# Side-chain swaps in a minibinder for a phosphatase domain protein

Our target was a tyrosine-specific protein phosphatases domain-containing protein.

Target sequence: MSKISPNYYQAHSPSKERLHDLRRLVEREGRSIPDDFDIDDIHWVTDRVGITDFEGCSEAVIRNYFTINVAGELDSSAQIQADIDPGSGKVQKELDTLIVLMHKALTDNDDTKVVVHCAMGMERSPLTVVWYLHKYHDKTIDEAYKMVQDARPAAVDRRDWIDL

Starting binder: MKFTERERELLEAFRKFNKQSKRGLFLSDLSDEERDLYVQGAELLEEKARKIREENPDLSPKEAKEKVLEELQ

Folding the sequences together gives this model.
Amino acid sequence: MSKISPNYYQAHSPSKERLHDLRRLVEREGRSIPDDFDIDDIHWVTDRVGITDFEGCSEAVIRNYFTINVAGELDSSAQIQADIDPGSGKVQKELDTLIVLMHKALTDNDDTKVVVHCAMGMERSPLTVVWYLHKYHDKTIDEAYKMVQDARPAAVDRRDWIDL
Amino acid sequence: MKFTERERELLEAFRKFNKQSKRGLFLSDLSDEERDLYVQGAELLEEKARKIREENPDLSPKEAKEKVLEELQ
């Protein structure tokens, strides 16, 4: 029987290098990431909709949450595999499909929790949750990003990837 | 039921897509047309379910959607 070392992802994780770069983006928005922030935690935007990074996906799967990967470069264990790629010209269509899946999962069973992840949980998965809140909870984009950033302070505003 | 041909097409596409998603789903396996049908079918289902609930306010949103899909058969 083979085991994957529990330290493999920490030793080879690009998230620490990219967190430094993305911290600068948060600072450009006039915000800072709290010292006790853990990028691998699942942060709940509502009681049933959460955001995490690649490493946090494993916890979401173990807990049997409805899991969505929005980073196509990742070999994720999430149930739904998608790709929010800002250079593709298809971000809007991917988002529109994803939020229908999210809405169906949440309305089919009142106990369902949905977790959306990308590599860092800072850009693509926050945008997905923002779009979901905008379409299904009547939030403006500003209101939705406020909710997301309150739950996950590292989230960066990427509305520039869609045409509003 | 009273579904137009187009409405039947949209609701059947919605049902088919949801069957495919139960085992896990790569969105790259769907054409742009399939995605459009899924989104439009979901919107149509919400519309039909809302109308049923106007006449049957004791139905939950989930129950109303199930009723619409049962009437498709």

Every structure here, and every gain, loss or tie in binding, was computed rather than measured.

## Round 1: Asn18Gln

Asn18Gln yielded a looser predicted binder than the starting design, which remained the current lead. Asn18, in the binder's first helix, rested against the target's Lys104, and so did the longer glutamine. The contacts didn't explain the loss.

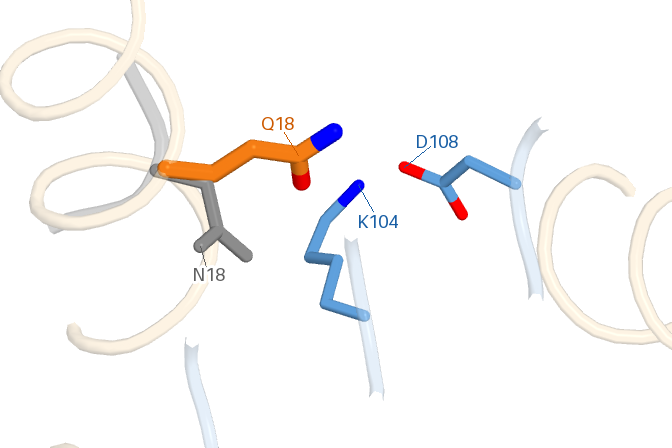
Asn18Gln near Lys104 and Asp108, with the old side chain gray, the new one orange and target residues blue. Each close-up shows one of several predicted models, with close polar atoms joined by dashes; the text follows the consensus of the predictions, so the two can differ.

## Round 2: Asn18Thr/Ser21Ala/Asp32Val

When we put in Asn18Thr/Ser21Ala/Asp32Val, predicted affinity fell. In helix 1, Thr18 still met the target's Lys104, and Ala21 drew closer to its Gln79 and Leu101. But in helix 2, valine gave up Asp32's contact with the target's Lys93, and the binder's Tyr38 left the target's Val100 and Leu101. Either loss might have mattered.

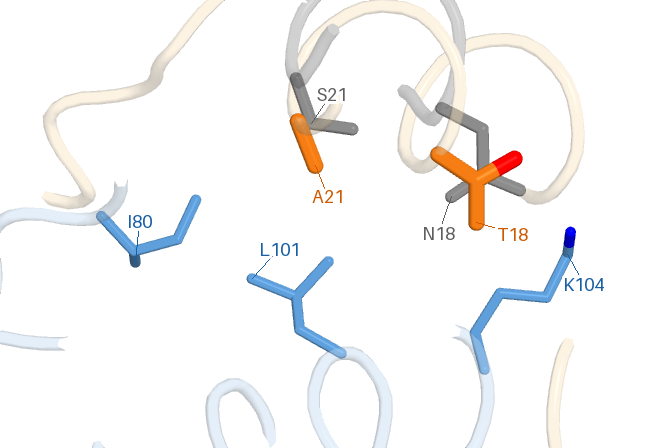
Ser21Ala and Asn18Thr with target Ile80, Leu101 and Lys104.

## Round 3: Leu27Phe

With Leu27Phe, the binder was expected to bind far less tightly. Look at where that leucine sat: it reached from a binder loop in among the target's Ile80, Ala82, Glu94, Thr97 and Leu98, while its backbone hydrogen-bonded to that of Gln81. With phenylalanine, the binder could not be placed reliably. The ring was probably too bulky for that pocket.

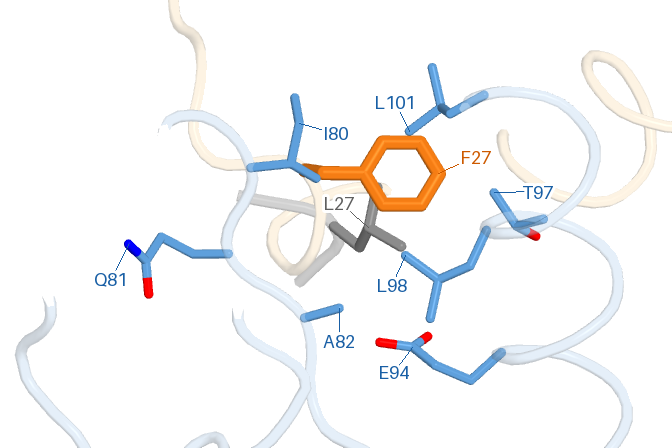
Leu27Phe amid target Ile80, Ala82, Thr97 and Leu98.

## Round 4: Arg35Glu/Ala42Lys/Lys62Arg

Arg35Glu/Ala42Lys/Lys62Arg was predicted to be highly detrimental, and gave no trustworthy complex. In helix 2, Arg35 had formed a salt bridge with the target's Glu94, and Ala42 had touched its Val100. Lys62, in helix 3, had hydrogen-bonded to the target's Asp108 backbone. Like charges or crowding could have been responsible, but the swaps weren't tested separately.

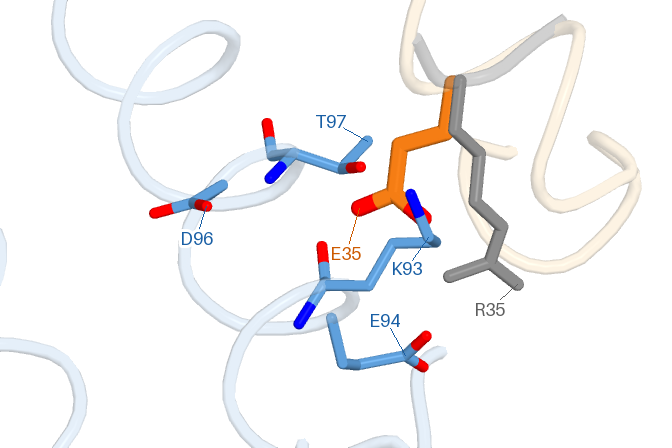
Arg35Glu, laid onto the earlier design's pose, near target Lys93 and Glu94.

## Round 5: Leu27Asn/Tyr38Phe/Glu46Asp

Think of Leu27Asn/Tyr38Phe/Glu46Asp as a severe predicted downgrade. The binder's position was again uncertain. Asparagine replaced the pocket leucine with a polar group, phenylalanine removed a hydroxyl from the ring over the target's Val100 and Leu101, and aspartate shortened the helix 2 acid that had hydrogen-bonded to its His103. The pocket swap was a plausible culprit.

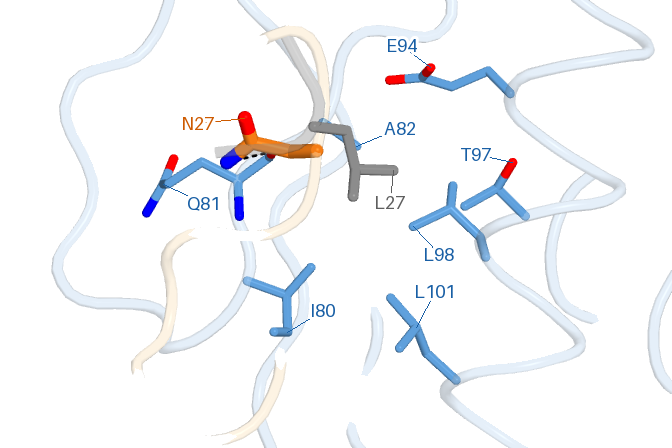
Leu27Asn amid target Ile80, Ala82, Thr97 and Leu98.

## Round 6: Phe17Leu/Leu25Ala/Asp32Trp

Phe17Leu/Leu25Ala/Asp32Trp yielded a much looser predicted binder, with no dependable placement. Phe17, in helix 1, had leaned on the target's Leu101, the loop backbone at Leu25 had paired with its Gln79 and Gln81, and Asp32 had lain against its Lys93. Two hydrophobic side chains shrank and an acid became a large ring, so we couldn't single out a cause.

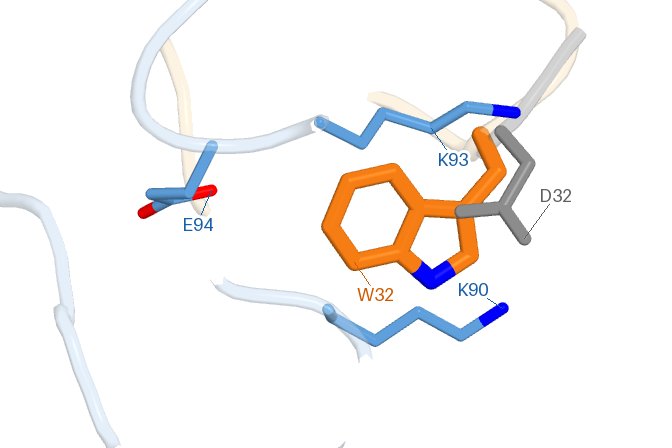
Asp32Trp near target Lys90, Lys93 and Glu94.

## Round 7: Lys65His

When we put in Lys65His, predicted affinity rose sharply, and this became the current lead. Lys65, in helix 3, had only grazed the target's His103 and Thr107, whereas histidine settled against Thr107. A compact ring may have suited that surface better than a flexible, positive chain close to the target's Lys104.

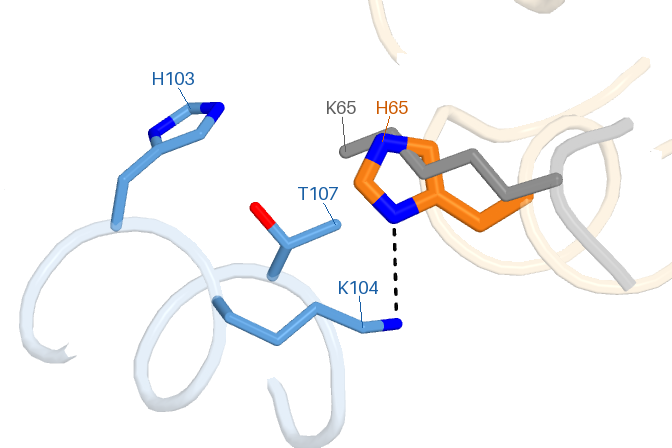
Lys65His with target His103, Lys104 and Thr107.

## Round 8: Ser21Gly/Phe26Tyr/Val39Ala

With Ser21Gly/Phe26Tyr/Val39Ala, the binder was expected to bind less tightly than the current lead. Gly21 kept a backbone hydrogen bond to the target's Gln79, and Tyr26, in the loop, stayed against its Gln81. In helix 2, however, alanine lost Val39's contact with the target's Asp96. That gap, or glycine loosening helix 1, could have been the cost.

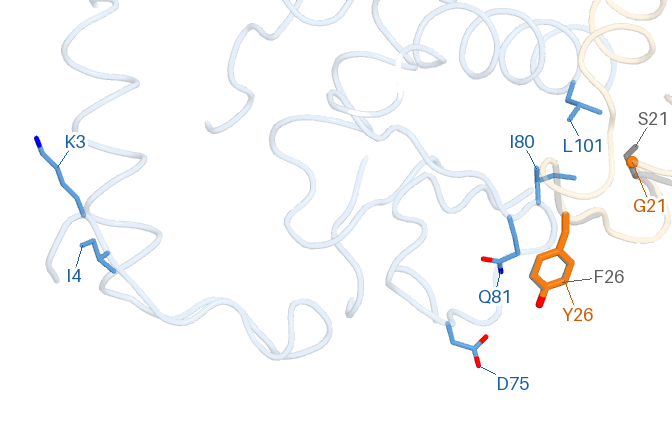
Ser21Gly and Phe26Tyr near target Ile80, Gln81 and Leu101.

## Round 9: Ser21Ala

Applied alone, Ser21Ala was predicted to be neutral, so we kept serine. The hydrogen bond to the target's Gln79 came from the binder's backbone and survived, suggesting that the hydroxyl was dispensable.

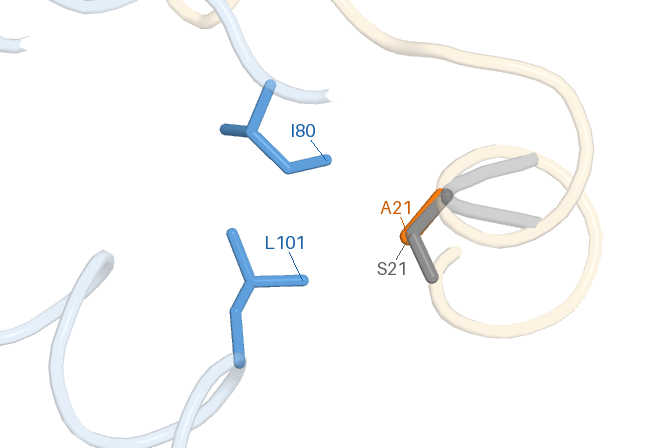
Ser21Ala beside target Ile80 and Leu101.

## Round 10: Leu25Tyr/Leu27Ala/Glu46Leu

Think of Leu25Tyr/Leu27Ala/Glu46Leu as a major downgrade to predicted binding. The binder docked differently. Tyr25 lost the backbone pairing with the target's Gln79 and Gln81, Ala27 only skimmed the pocket, and Leu46 met the target's Asn64 and Gln79 instead of His103. Alanine was perhaps too small to anchor the loop.

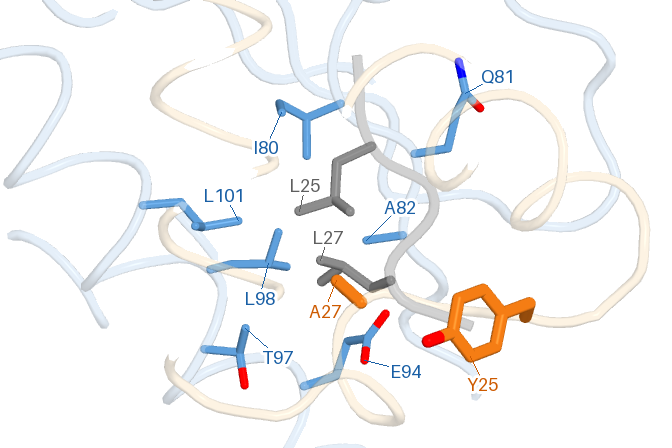
Leu27Ala and Leu25Tyr near target Ile80, Gln81, Ala82 and Thr97.

## Round 11: Lys22Gln/Glu46Gly/Pro61Asn

Lys22Gln/Glu46Gly/Pro61Asn yielded a far weaker binder in the model. Gln22, in helix 1, gained a backbone hydrogen bond to the target's Gln79, and Asn61, in helix 3, stayed at the fringe near its Thr107. Gly46 lost the hydrogen bond to the target's His103 and may also have destabilized helix 2, making it the likeliest suspect.

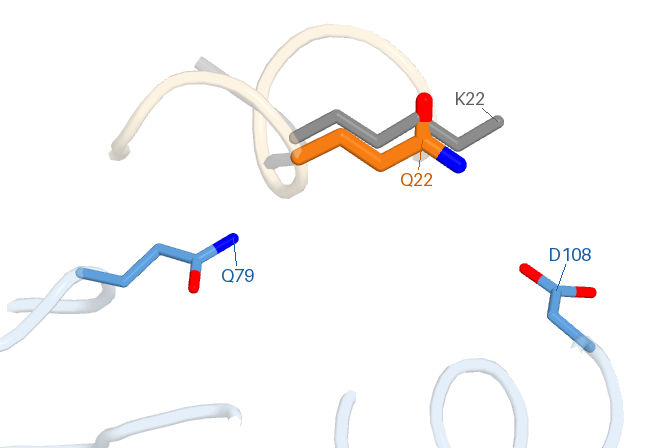
Lys22Gln with target Gln79 and Asp108.

## Round 12: Pro61Tyr

When we put in Pro61Tyr, predicted affinity dropped. Proline had just brushed the target's Thr107, while tyrosine lay against its His103. So we got more contact and a poorer result, which the contacts alone couldn't explain.

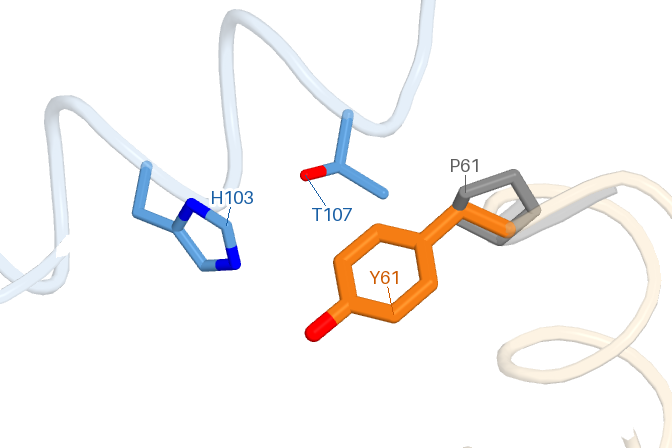
Pro61Tyr with target His103 and Thr107.

## Round 13: Phe26His

With Phe26His, the binder was expected to bind about as tightly, and the current lead stood. Both rings rested on the target's Gln81, so this loop position apparently tolerated a more polar side chain.

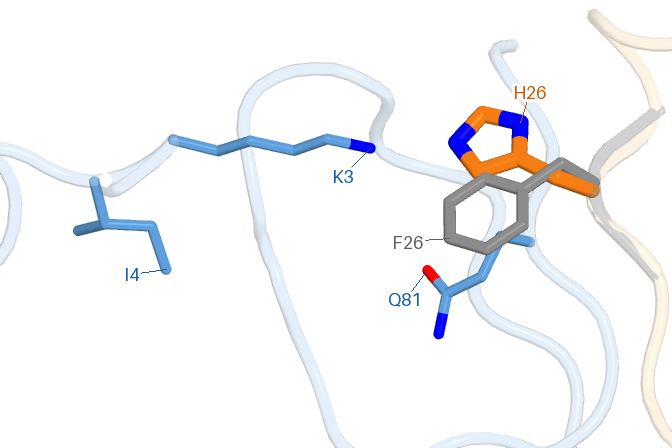
Phe26His with target Lys3, Ile4 and Gln81.

## Round 14: Phe26His/Leu27Asn/Asp29Gly

Phe26His/Leu27Asn/Asp29Gly was predicted to be very damaging. Asn27 withdrew from the pocket, His26 shifted to the target's Ala82, and the backbone bonds from binder positions 21 and 25 to the target's Gln79 and Gln81 disappeared. Helix 2 picked up contact with the target's Thr97, while loop position 29 still made no lasting contact. Since Phe26His alone was neutral, losing leucine seemed the main problem, though glycine could have loosened the loop.

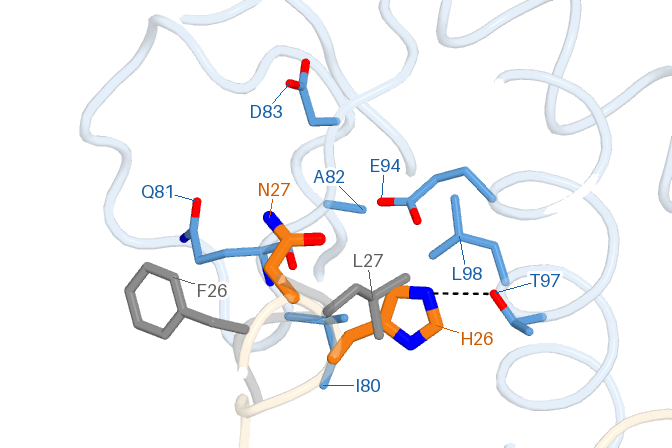
Leu27Asn and Phe26His near target Gln81, Ala82 and Thr97.

## Round 15: Phe14Leu

Think of Phe14Leu as a neutral swap for predicted binding; we didn't keep it. Phe14, in helix 1, had pressed against the target's Lys104, while leucine only grazed its Val100. The binder's Tyr38 lost its contacts, but its Phe17, Ser21 and Glu46 gained some, which perhaps compensated.

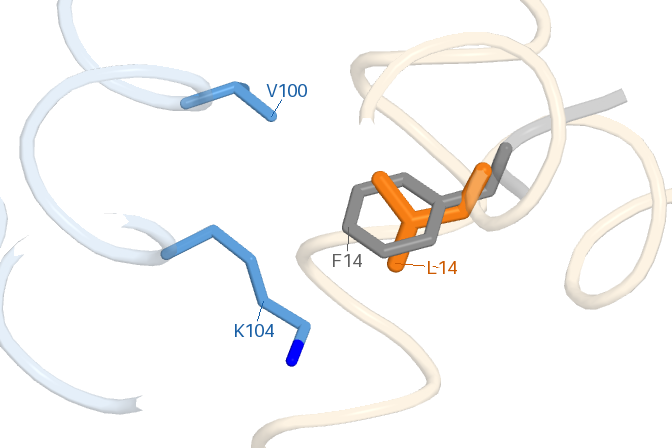
Phe14Leu with target Val100 and Lys104.

## Round 16: Phe26Lys

Phe26Lys yielded a predicted binder equivalent to the current lead, which stayed unchanged. Lysine lay along the target's Gln81 as phenylalanine had. Apparently this position didn't even need a ring.

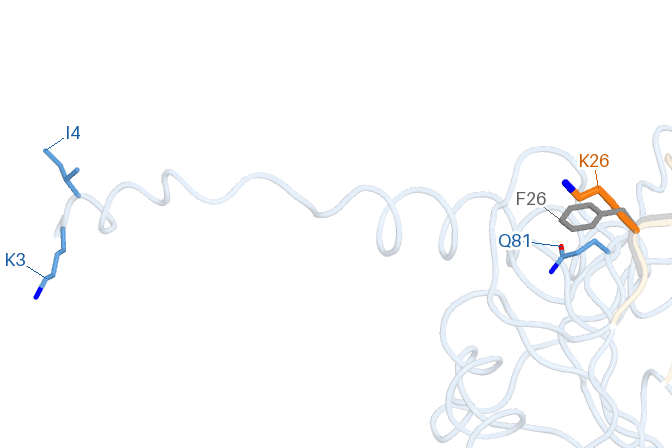
Phe26Lys with target Lys3, Ile4 and Gln81.

## Round 17: Phe26His/Tyr38Phe/Glu70Asp

When we put in Phe26His/Tyr38Phe/Glu70Asp, predicted affinity rose, and all three swaps entered the current lead. His26 stayed on the target's Gln81, Phe38 covered its Thr97, Val100 and Leu101 as tyrosine had, and position 70, in helix 3, remained off the interface. Dropping the hydroxyl may have suited that largely nonpolar patch, but the contacts didn't reveal the source of the gain, and Tyr38Phe was never tested alone.

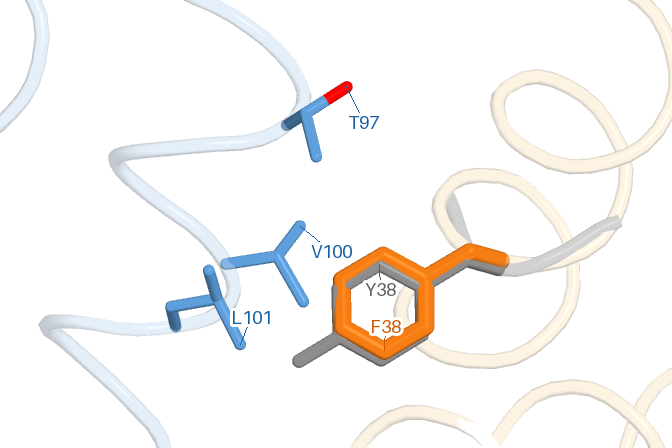
Tyr38Phe against target Thr97, Val100 and Leu101.

## Round 18: Leu27Asn/Arg35Met/His65Ser

With Leu27Asn/Arg35Met/His65Ser, the binder was expected to bind much less tightly. Asn27 kept the backbone bond to the target's Gln81 and hydrogen-bonded to its Glu94, but left Ile80, Thr97 and Leu98. Met35 still touched the target's Lys93 but lost the Glu94 salt bridge. Ser65 gave up most of histidine's contact with the target's Lys104 and Thr107. The new hydrogen bond apparently couldn't repay those losses.

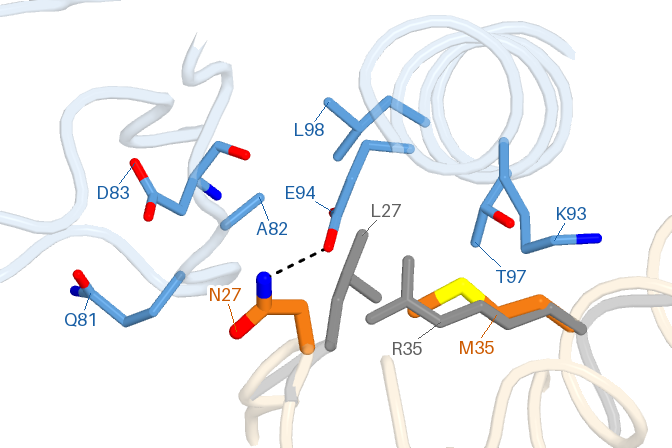
Leu27Asn and Arg35Met near target Gln81, Lys93, Glu94 and Thr97.

## The final design

The best design came from round 17 and carried Phe26His/Tyr38Phe/Lys65His/Glu70Asp. Its interface was modelled with confidence, and it was predicted to bind far better than the starting binder.

Final binder: MKFTERERELLEAFRKFNKQSKRGLHLSDLSDEERDLFVQGAELLEEKARKIREENPDLSPKEAHEKVLDELQ

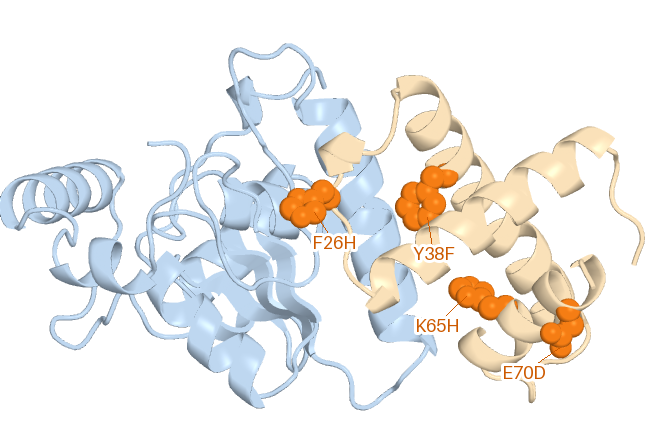
The final complex, with the target pale blue, the binder pale orange and the side chains that differ from the start as orange spheres.

## What this target wants

So what did the predictions favor? First, leucine at binder position 27, filling the pocket around the target's Ile80, Ala82, Thr97 and Leu98, with the loop backbone paired to its Gln79 and Gln81. Every design with a larger, smaller or polar replacement fared far worse, although only phenylalanine was tested alone.

Along the target's helix, they favored histidine at binder position 65 against Lys104 and Thr107, the clearest single gain. The best design also had phenylalanine at 38 over Val100 and Leu101, and kept Arg35 paired with the target's Glu94, Asp36 with its Lys93, and Glu46 with its His103. Designs that changed Arg35 or Glu46 did badly, always alongside other swaps.

There was some freedom: binder position 26 accepted histidine or lysine, 21 alanine, and 14 leucine. The predictions argued against disturbing Leu27, lengthening Asn18 to glutamine, or putting tyrosine at 61, where extra contact came with weaker modelled binding.